Scientist: The target is a transcriptional regulator from Gammaproteobacteria, or possibly one domain of it: MMSCEQHDYIEIACLYRYPVRLTLTNGEHIAGVALDTARNDDQEECLKLRIGDEVRLLPLASLACMIAARPNPHFVQVDFD

The starting binder is a nanobody: AVQLQASGGGFVQPGGSLRLSCAASGFTFSIALSGWFRQAPGKEREFVSAILVKTGVTYYADSVKGRFTISRDNSKNTVYLQMNSLRAEDTATYYCAARLRSKVLTFGDFDYWGQGTQVTVSS

The predicted pose of the binder on its target:
């Protein structure tokens, strides 16, 4: 379950449009630019991630780890589990 | 606890190369992020480079990108900084540092610091 502190780092990444590398709970690795949070059709809160020219919604509950792709003043790595 | 021993500094001409080493001992399995900082006289300490131990992901300050390479030898618990194309402005005391595992890792305060090693680049 994501804590308030962990959720804040998701919001920071979106606010600053940070490039990130994500590991999902199923082991999948995805890299992209954090854009925003939004709810999907199942009303799950998701991270909106730009991957190249496309956008993907990733349920926050599916995130295991977020790593900064470049140095930034807020985080290097955030573990969600 | 963790002890860090930095070495490999020296005197070098501009355009030259040096390789710094930082050997870690103690409870090294808890180290999640290793890094290098530097401080020139009269200036604030600045970030140079860092490496995530588990994934091998590397980070560089803009001023050294393309010239410096950080790497890690896990079998020796040693982090290296290969410094190529050295310039006078790279002259500084270089410090290695380690950050322990945490739910959130930042580029802020590191938990352990080595003694500095001097790098002097003179024309």
């Amino acid at each position: 379950m994501m804590s308030c502190e962990q959720h804040d780092y998701i919001e920071i990444a979106c606010l600053y449009r940070y490039p990130v590398r994500l590991t999902l709970t199923n082991g999948e690795h995805i890299a992209g630019v954090a854009l925003d949070t939004a709810r999907n059709d199942d009303q799950e809160e998701c991270l909106k991630l730009r991957i190249g020219d496309e956008v993907r919604l990733l349920p926050l509950a599916s995130l295991a780890c977020m790593i900064a792709a470049r140095p930034n003043p807020h985080f290097v790595q955030v573990d969600f589990d | 606890a963790v002890q860090l021993q930095a070495s490999g500094g020296g005197f070098v001409q501009p355009g030259g190369s040096l390789r710094l080493s930082c050997a870690a001992s103690g409870f090294t399995f808890s180290i999640a992020l290793s890094g290098w900082f530097r401080q020139a006289p009269g200036k604030e300490r600045e970030f140079v480079s860092a490496i995530l131990v588990k994934t091998g992901v590397t980070y560089y300050a803009d001023s050294v990108k393309g010239r410096f390479t950080i790497s890690r030898d896990n079998s020796k618990n040693t982090v290296y900084l290969q410094m190529n194309s050295l310039r006078a402005e790279d002259t500084a005391t270089y410090y290695c540092a380690a950050r322990l595992r945490s739910k959130v890792l930042t580029f802020g305060d590191f938990d352990y610091w080595g003694q500095g090693t001097q790098v002097t680049v003179s024309s």

Where do they meet?

Colleague: All the structures and binding effects here are computed, not measured. With each chain numbered sequentially, the binder's CDR3 loop forms backbone hydrogen bonds along the target strand from Val76 to Asp79 and reaches the target's helical Tyr9. CDR2 covers target Ile67, Ala68, Arg70 and Pro71. Both loops meet Leu33 of CDR1 at target Val76. This design is our initial baseline.

Scientist: Binder Val104, in CDR3, rests against target Tyr9 and Val78. Would V104I tighten or loosen the grip?

Colleague: Neither, the predictions suggest, so valine stays. Isoleucine touches the same residues, and its extra carbon seems to add little.

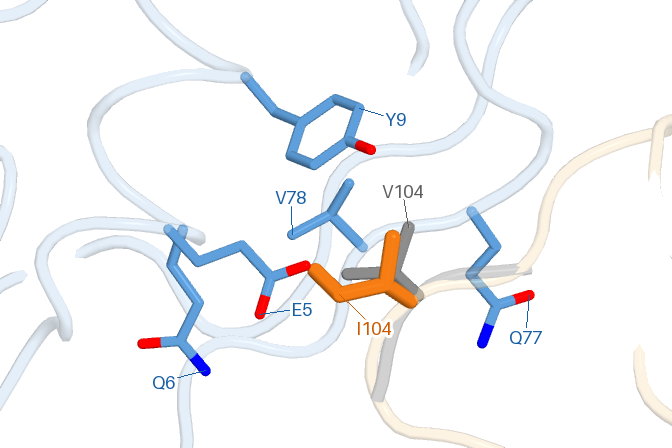
V104I is shown near target Tyr9 and Val78, with the old side chain gray, the new one orange and target residues blue. Only one of the repeated predictions is pictured each time, with dashes for its possible hydrogen bonds; the description keeps to bonds found in a majority of the models.

Scientist: In CDR2, Tyr59 hydrogen-bonds to the backbone of target Ala68 and lies against Ala68, Arg70, Pro71 and Val76. Should I prioritize Y59M?

Colleague: No, deprioritize it; predicted binding falls sharply. The variant has no reliable bound structure, but methionine lacks both the flat ring and the hydroxyl, which may explain the loss.

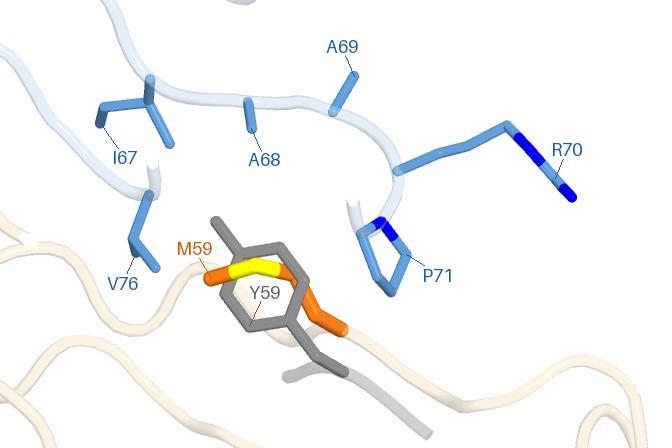
Y59M is shown with target Ala68, Arg70, Pro71 and Val76.

Scientist: Thr106 in CDR3 only grazes target His74, Phe75 and Val76. Is T106A likely to strengthen binding?

Colleague: No, it is predicted to weaken it. How this variant sits is uncertain, and such light contacts hardly explain the drop. Threonine's hydroxyl or branching may help shape the loop.

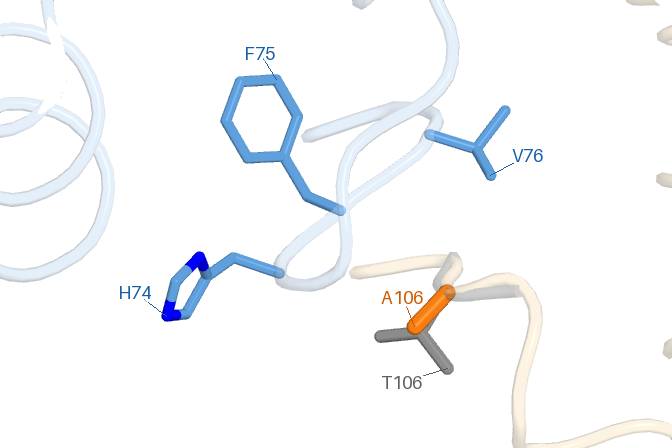
T106A appears beside target His74, Phe75 and Val76.

Scientist: Phe107 in CDR3 contacts target Pro71, Phe75 and Val76. Tell me plainly whether F107N helps or harms binding.

Colleague: It harms predicted binding badly, and leaves no trustworthy placement on the target. A small polar amide is probably a poor substitute for a ring covering that hydrophobic patch.

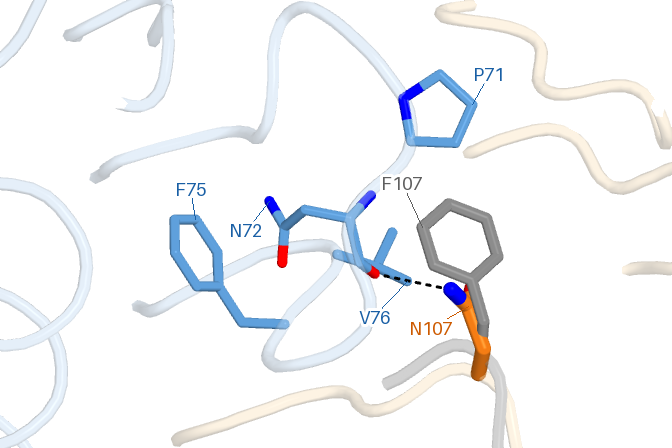
F107N is drawn with target Pro71, Phe75 and Val76.

Scientist: Lys103 in CDR3 pairs backbones with target Asp79 and hydrogen-bonds to the backbone of Asp81. Would K103S tighten or loosen the grip?

Colleague: Neither, as modelled, so we keep lysine. Serine retains the Asp79 bond, which needs no particular side chain. The Asp81 bond disappears and is apparently dispensable.

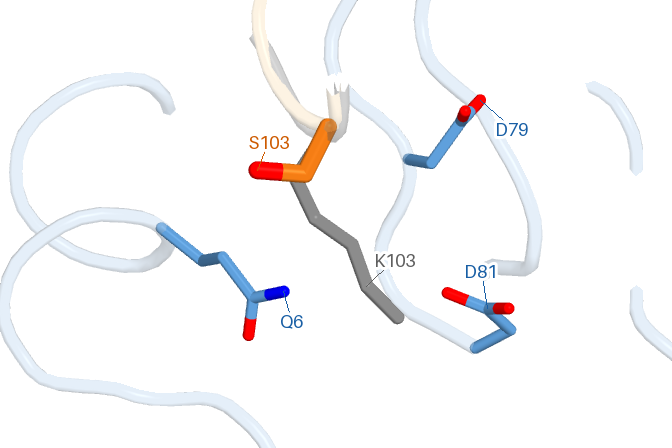
K103S is shown near target Gln6, Asp79 and Asp81.

Scientist: Leu105 in CDR3 makes backbone hydrogen bonds with target Val76 and Gln77 and leans on Gln77. Should I prioritize L105I when choosing which binders to make?

Colleague: Yes, prioritize it; predicted binding rises, and this becomes the baseline. Isoleucine keeps those contacts and also presses against Val76. Side chains that branch next to the backbone favor extended strands, which may suit this pairing.

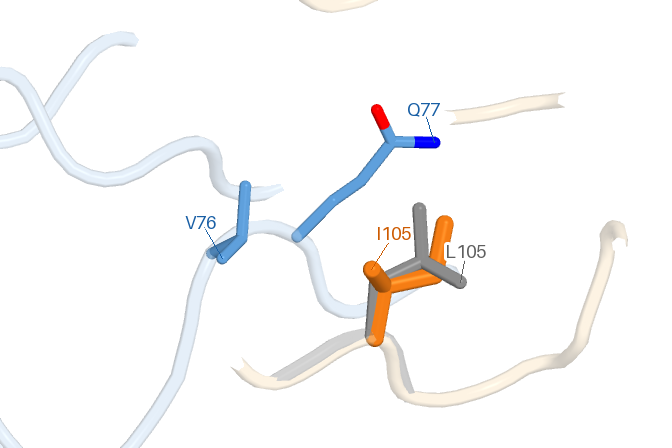
L105I appears alongside target Val76 and Gln77.

Scientist: Binder Lys103 still bonds to target Asp79 and Asp81. Is K103Y likely to strengthen binding?

Colleague: No, weaker binding is expected. Tyrosine keeps the Asp79 pairing and trades the Asp81 bond for one to target Glu5. A new hydrogen bond need not be a gain, and this one may not repay the cost of displacing water.

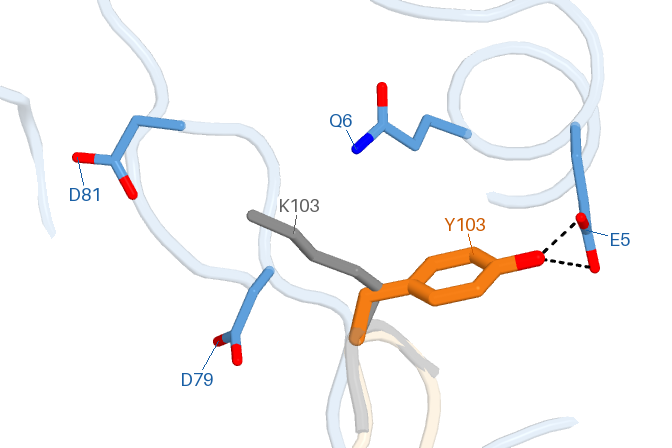
K103Y is drawn with target Glu5, Asp79 and Asp81.

Scientist: Leu52 in CDR2 sits against target Ile67 and Val76. Does L52S help or harm?

Colleague: It harms computed binding severely. No dependable bound arrangement emerges, but serine is probably too short and polar to cover those hydrophobic side chains.

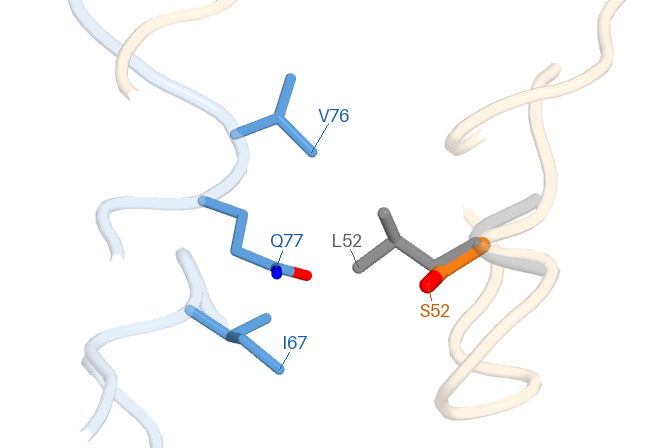
L52S, overlaid on the earlier design's pose, is shown with target Ile67, Val76 and Gln77.

Scientist: Would L52W, at that same contact with target Ile67 and Val76, tighten or loosen the grip?

Colleague: Loosen it greatly, by prediction, again without a reliable structure. Tryptophan may be too bulky. Together with serine, it suggests that this spot needs both the right size and a nonpolar surface.

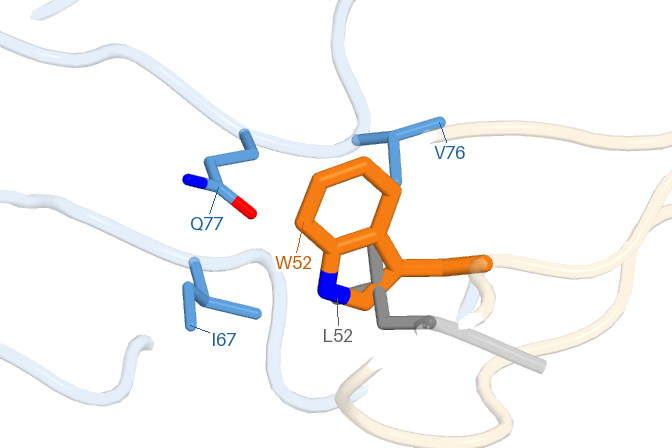
L52W appears near target Ile67, Val76 and Gln77.

Scientist: Back to binder Thr106, which brushes target His74, Phe75 and Val76. Should T106L be a priority?

Colleague: No; predicted binding drops steeply. Leucine does settle against Phe75, so the contacts don't explain it. As with alanine, losing a small polar side chain might disturb the loop.

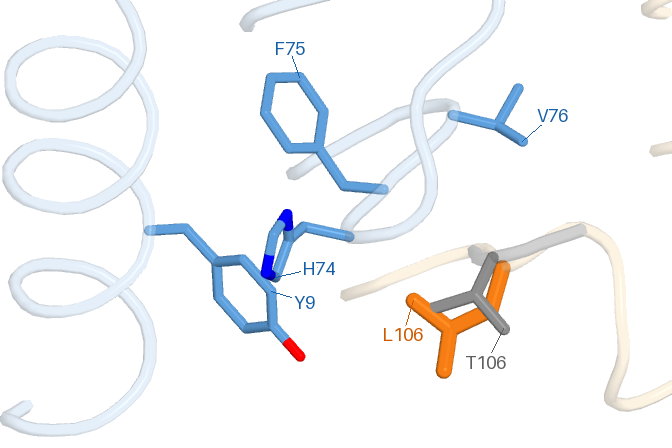
T106L is shown with target His74, Phe75 and Val76.

Scientist: Arg99 in CDR3 has no persistent contact with the target. Is R99V likely to strengthen binding?

Colleague: Yes, the prediction is stronger binding, and R99V joins L105I in the baseline. Valine makes no lasting contact either, so the effect is presumably indirect, perhaps through supporting the base of CDR3.

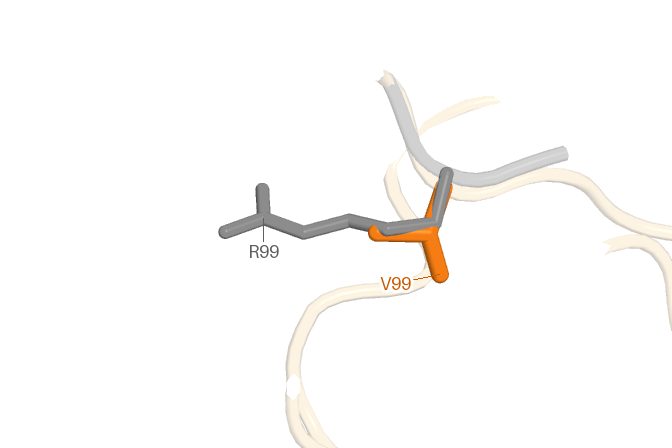
R99V is shown with no target residue close enough to draw.

Scientist: Thr55 in CDR2 skims target Ile67, while Gly108 in CDR3 has no consistent target partner. Do T55V and G108T together help or harm?

Colleague: Neither, really, in the predictions, so both are left out. Val55 still only skims Ile67, and Thr108 finds no partner. These positions may be tolerant, though opposing effects could cancel.

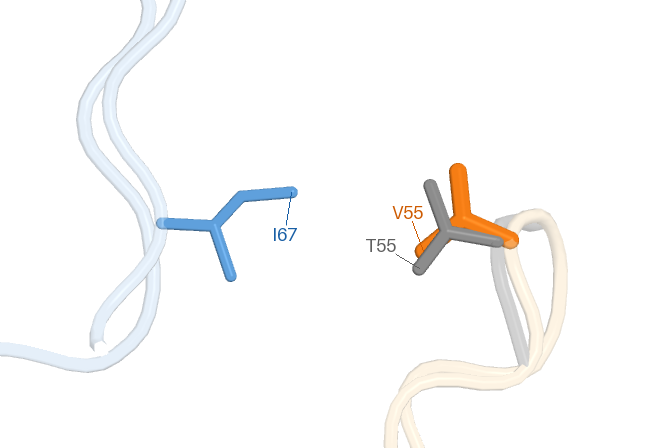
T55V is drawn beside target Ile67.

Scientist: In CDR3, Ser102 lightly touches target Asp79, and Thr106 now rests on target Phe75. Would S102R with T106S tighten or loosen the grip?

Colleague: Neither is expected, and the baseline stands. Arg102 forms no salt bridge with Asp79, remaining in slight contact, and Ser106 just brushes His74, Phe75 and Val76. Serine's tolerance fits a role for the hydroxyl at 106, although the mutation isn't isolated.

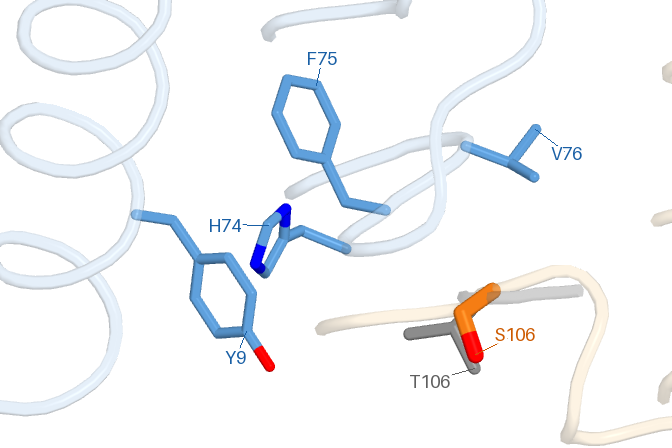
T106S appears with target His74, Phe75 and Val76.

Scientist: Arg101 in CDR3 has no stable target contact. Binder Lys103 pairs with target Asp79 and now forms a salt bridge with Asp81. Should I prioritize R101S with K103W?

Colleague: Yes; computed binding rises, and both enter the baseline. Ser101 remains without a partner. Trp103 loses the salt bridge, keeps the backbone bond and spreads over target Glu5, Gln6, Tyr9 and Val78. Binder Val104 gives up Val78, while binder Thr106 gains His74. The broad ring bridging helix and strand is a plausible cause, but neither mutation can be credited alone.

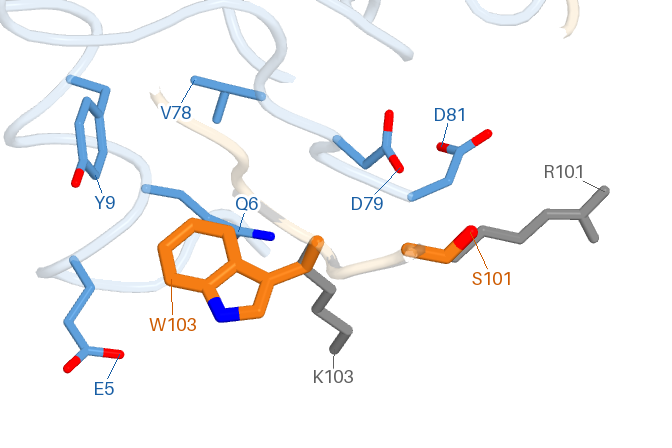
K103W and R101S are shown with target Glu5, Gln6, Tyr9, Val78, Asp79 and Asp81.

Scientist: Binder Ile105 lies against target Val76 and Gln77 and bonds to their backbones. Is going back, with I105L, likely to strengthen binding?

Colleague: No, it is predicted to be about neutral, so isoleucine stays. Leucine keeps the backbone bonds but loses the Val76 packing, and binder Thr106 loses His74. Isoleucine's earlier advantage seems to depend on the surrounding sequence.

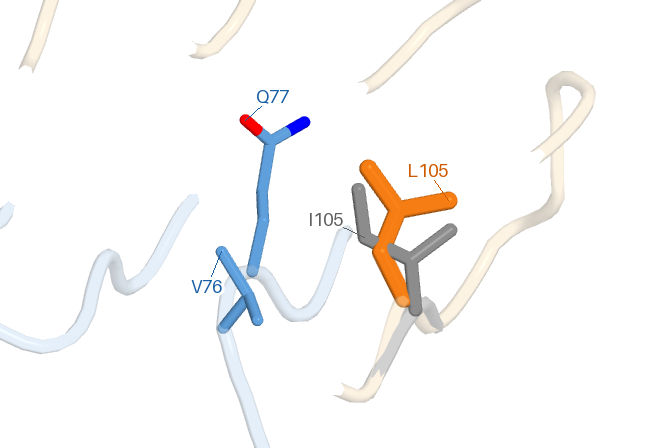
I105L is drawn alongside target Val76 and Gln77.

Scientist: Binder Ser101 has no regular partner, while Trp103 covers target Glu5, Gln6, Tyr9 and Val78 and pairs with Asp79. Tell me plainly whether S101R with W103R helps or harms.

Colleague: It harms predicted binding. Arg101 finds no lasting contact. Arg103 keeps the Asp79 pairing and bonds to the Asp81 backbone, but the ring's packing is gone. Binder Val104 regains target Val78, and binder Val57 meets Ile67, apparently without compensating. That fits a useful tryptophan, though again both positions change.

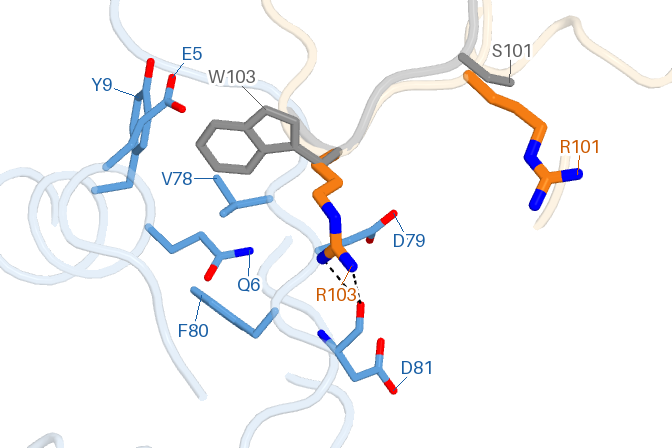
W103R and S101R appear with target Glu5, Gln6, Tyr9, Val78, Asp79 and Asp81.

Scientist: Binder Tyr59 still bonds to target Ala68 and covers it along with Arg70, Pro71 and Val76. Would Y59N tighten or loosen the grip?

Colleague: Loosen it a great deal, as modelled. Asparagine retains only Pro71. Binder Leu52 and Val57 pick up target Gln77 and Ile67 respectively, but binder Thr106 loses His74, and binder Lys65 approaches the similarly positive target Arg70. Without the ring and its hydrogen bond, the interface seems to shift.

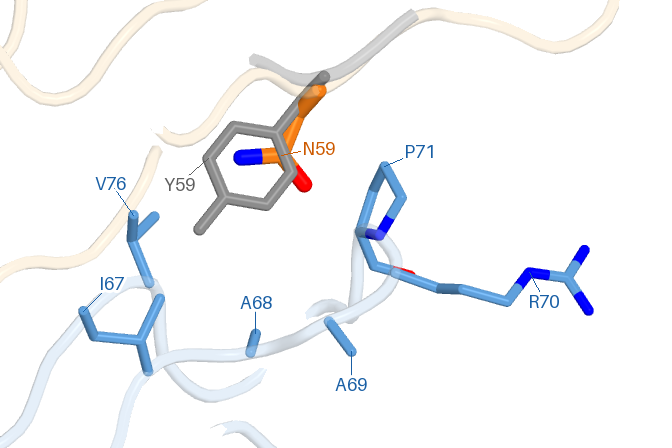
Y59N is shown near target Ala68, Arg70, Pro71 and Val76.

Scientist: In this baseline, binder Phe107 sits on target Pro71 and Val76. Should I prioritize F107L?

Colleague: No particular reason; predicted binding is about unchanged, and phenylalanine stays. Leucine reaches the same residues. Set beside the asparagine variant, this suggests that hydrophobic bulk matters more here than aromaticity.

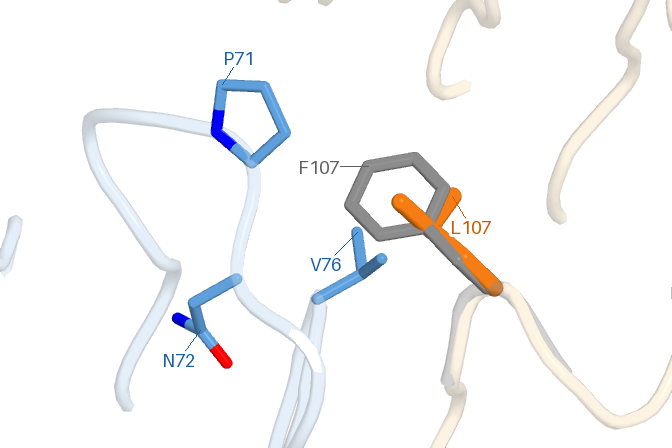
F107L is drawn with target Pro71, Asn72 and Val76.

Scientist: Is Y59P likely to strengthen binding, replacing the binder tyrosine that spans target Ala68, Arg70, Pro71 and Val76?

Colleague: No, it is predicted to weaken it greatly. Proline touches only Pro71, and the Ala68 bond is lost. Binder Leu52 gains target Gln77 and binder Thr55 gains Ile67, while binder Thr106 loses His74. Proline probably cannot replace tyrosine's reach, and may also distort the binder's strand.

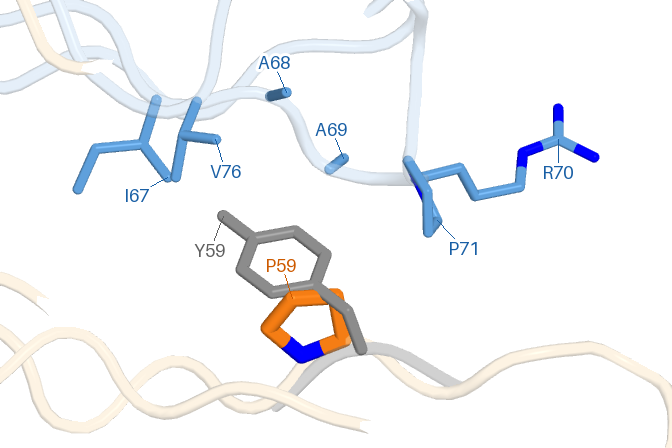
Y59P appears beside target Ala68, Arg70, Pro71 and Val76.

Scientist: Which design comes out best overall?

Colleague: The one carrying R99V, R101S, K103W and L105I. It has a confidently modelled interface and is predicted to bind far better than the start: AVQLQASGGGFVQPGGSLRLSCAASGFTFSIALSGWFRQAPGKEREFVSAILVKTGVTYYADSVKGRFTISRDNSKNTVYLQMNSLRAEDTATYYCAAVLSSWVITFGDFDYWGQGTQVTVSS

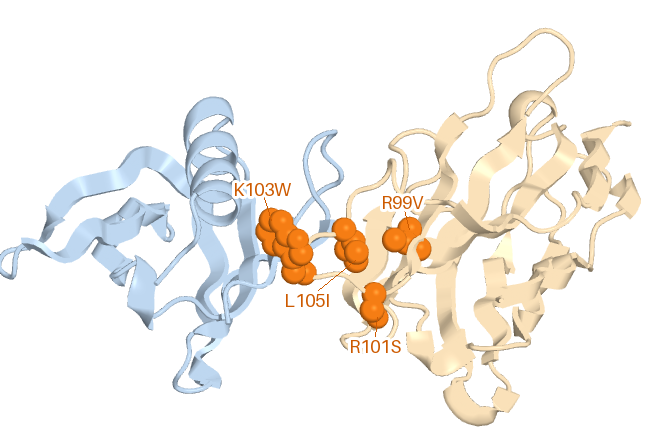
The final complex is shown with the target pale blue, the binder pale orange and side chains that differ from the start as orange spheres.

Scientist: So what does this target want from a binder?

Colleague: The predictions favor a CDR3 whose backbone, at 103 and 105, pairs with the target strand from Val76 to Asp79, with hydrophobic cover around target Ile67, Pro71 and Val76. On the binder, that means tyrosine at 59 for its ring and hydrogen bond, a medium nonpolar side chain such as leucine at 52, and phenylalanine or leucine at 107. Isoleucine at 105 matches or beats leucine. Leu33 also touches the patch, but no variant tests it.

They also favor binder Trp103 against the target helix, together with Ser101, as well as valine at 99 and a small hydroxyl-bearing residue at 106. They disfavor small polar residues at 52 or 107, tryptophan at 52, alanine or leucine at 106, tyrosine at 103, and every replacement tried for Tyr59.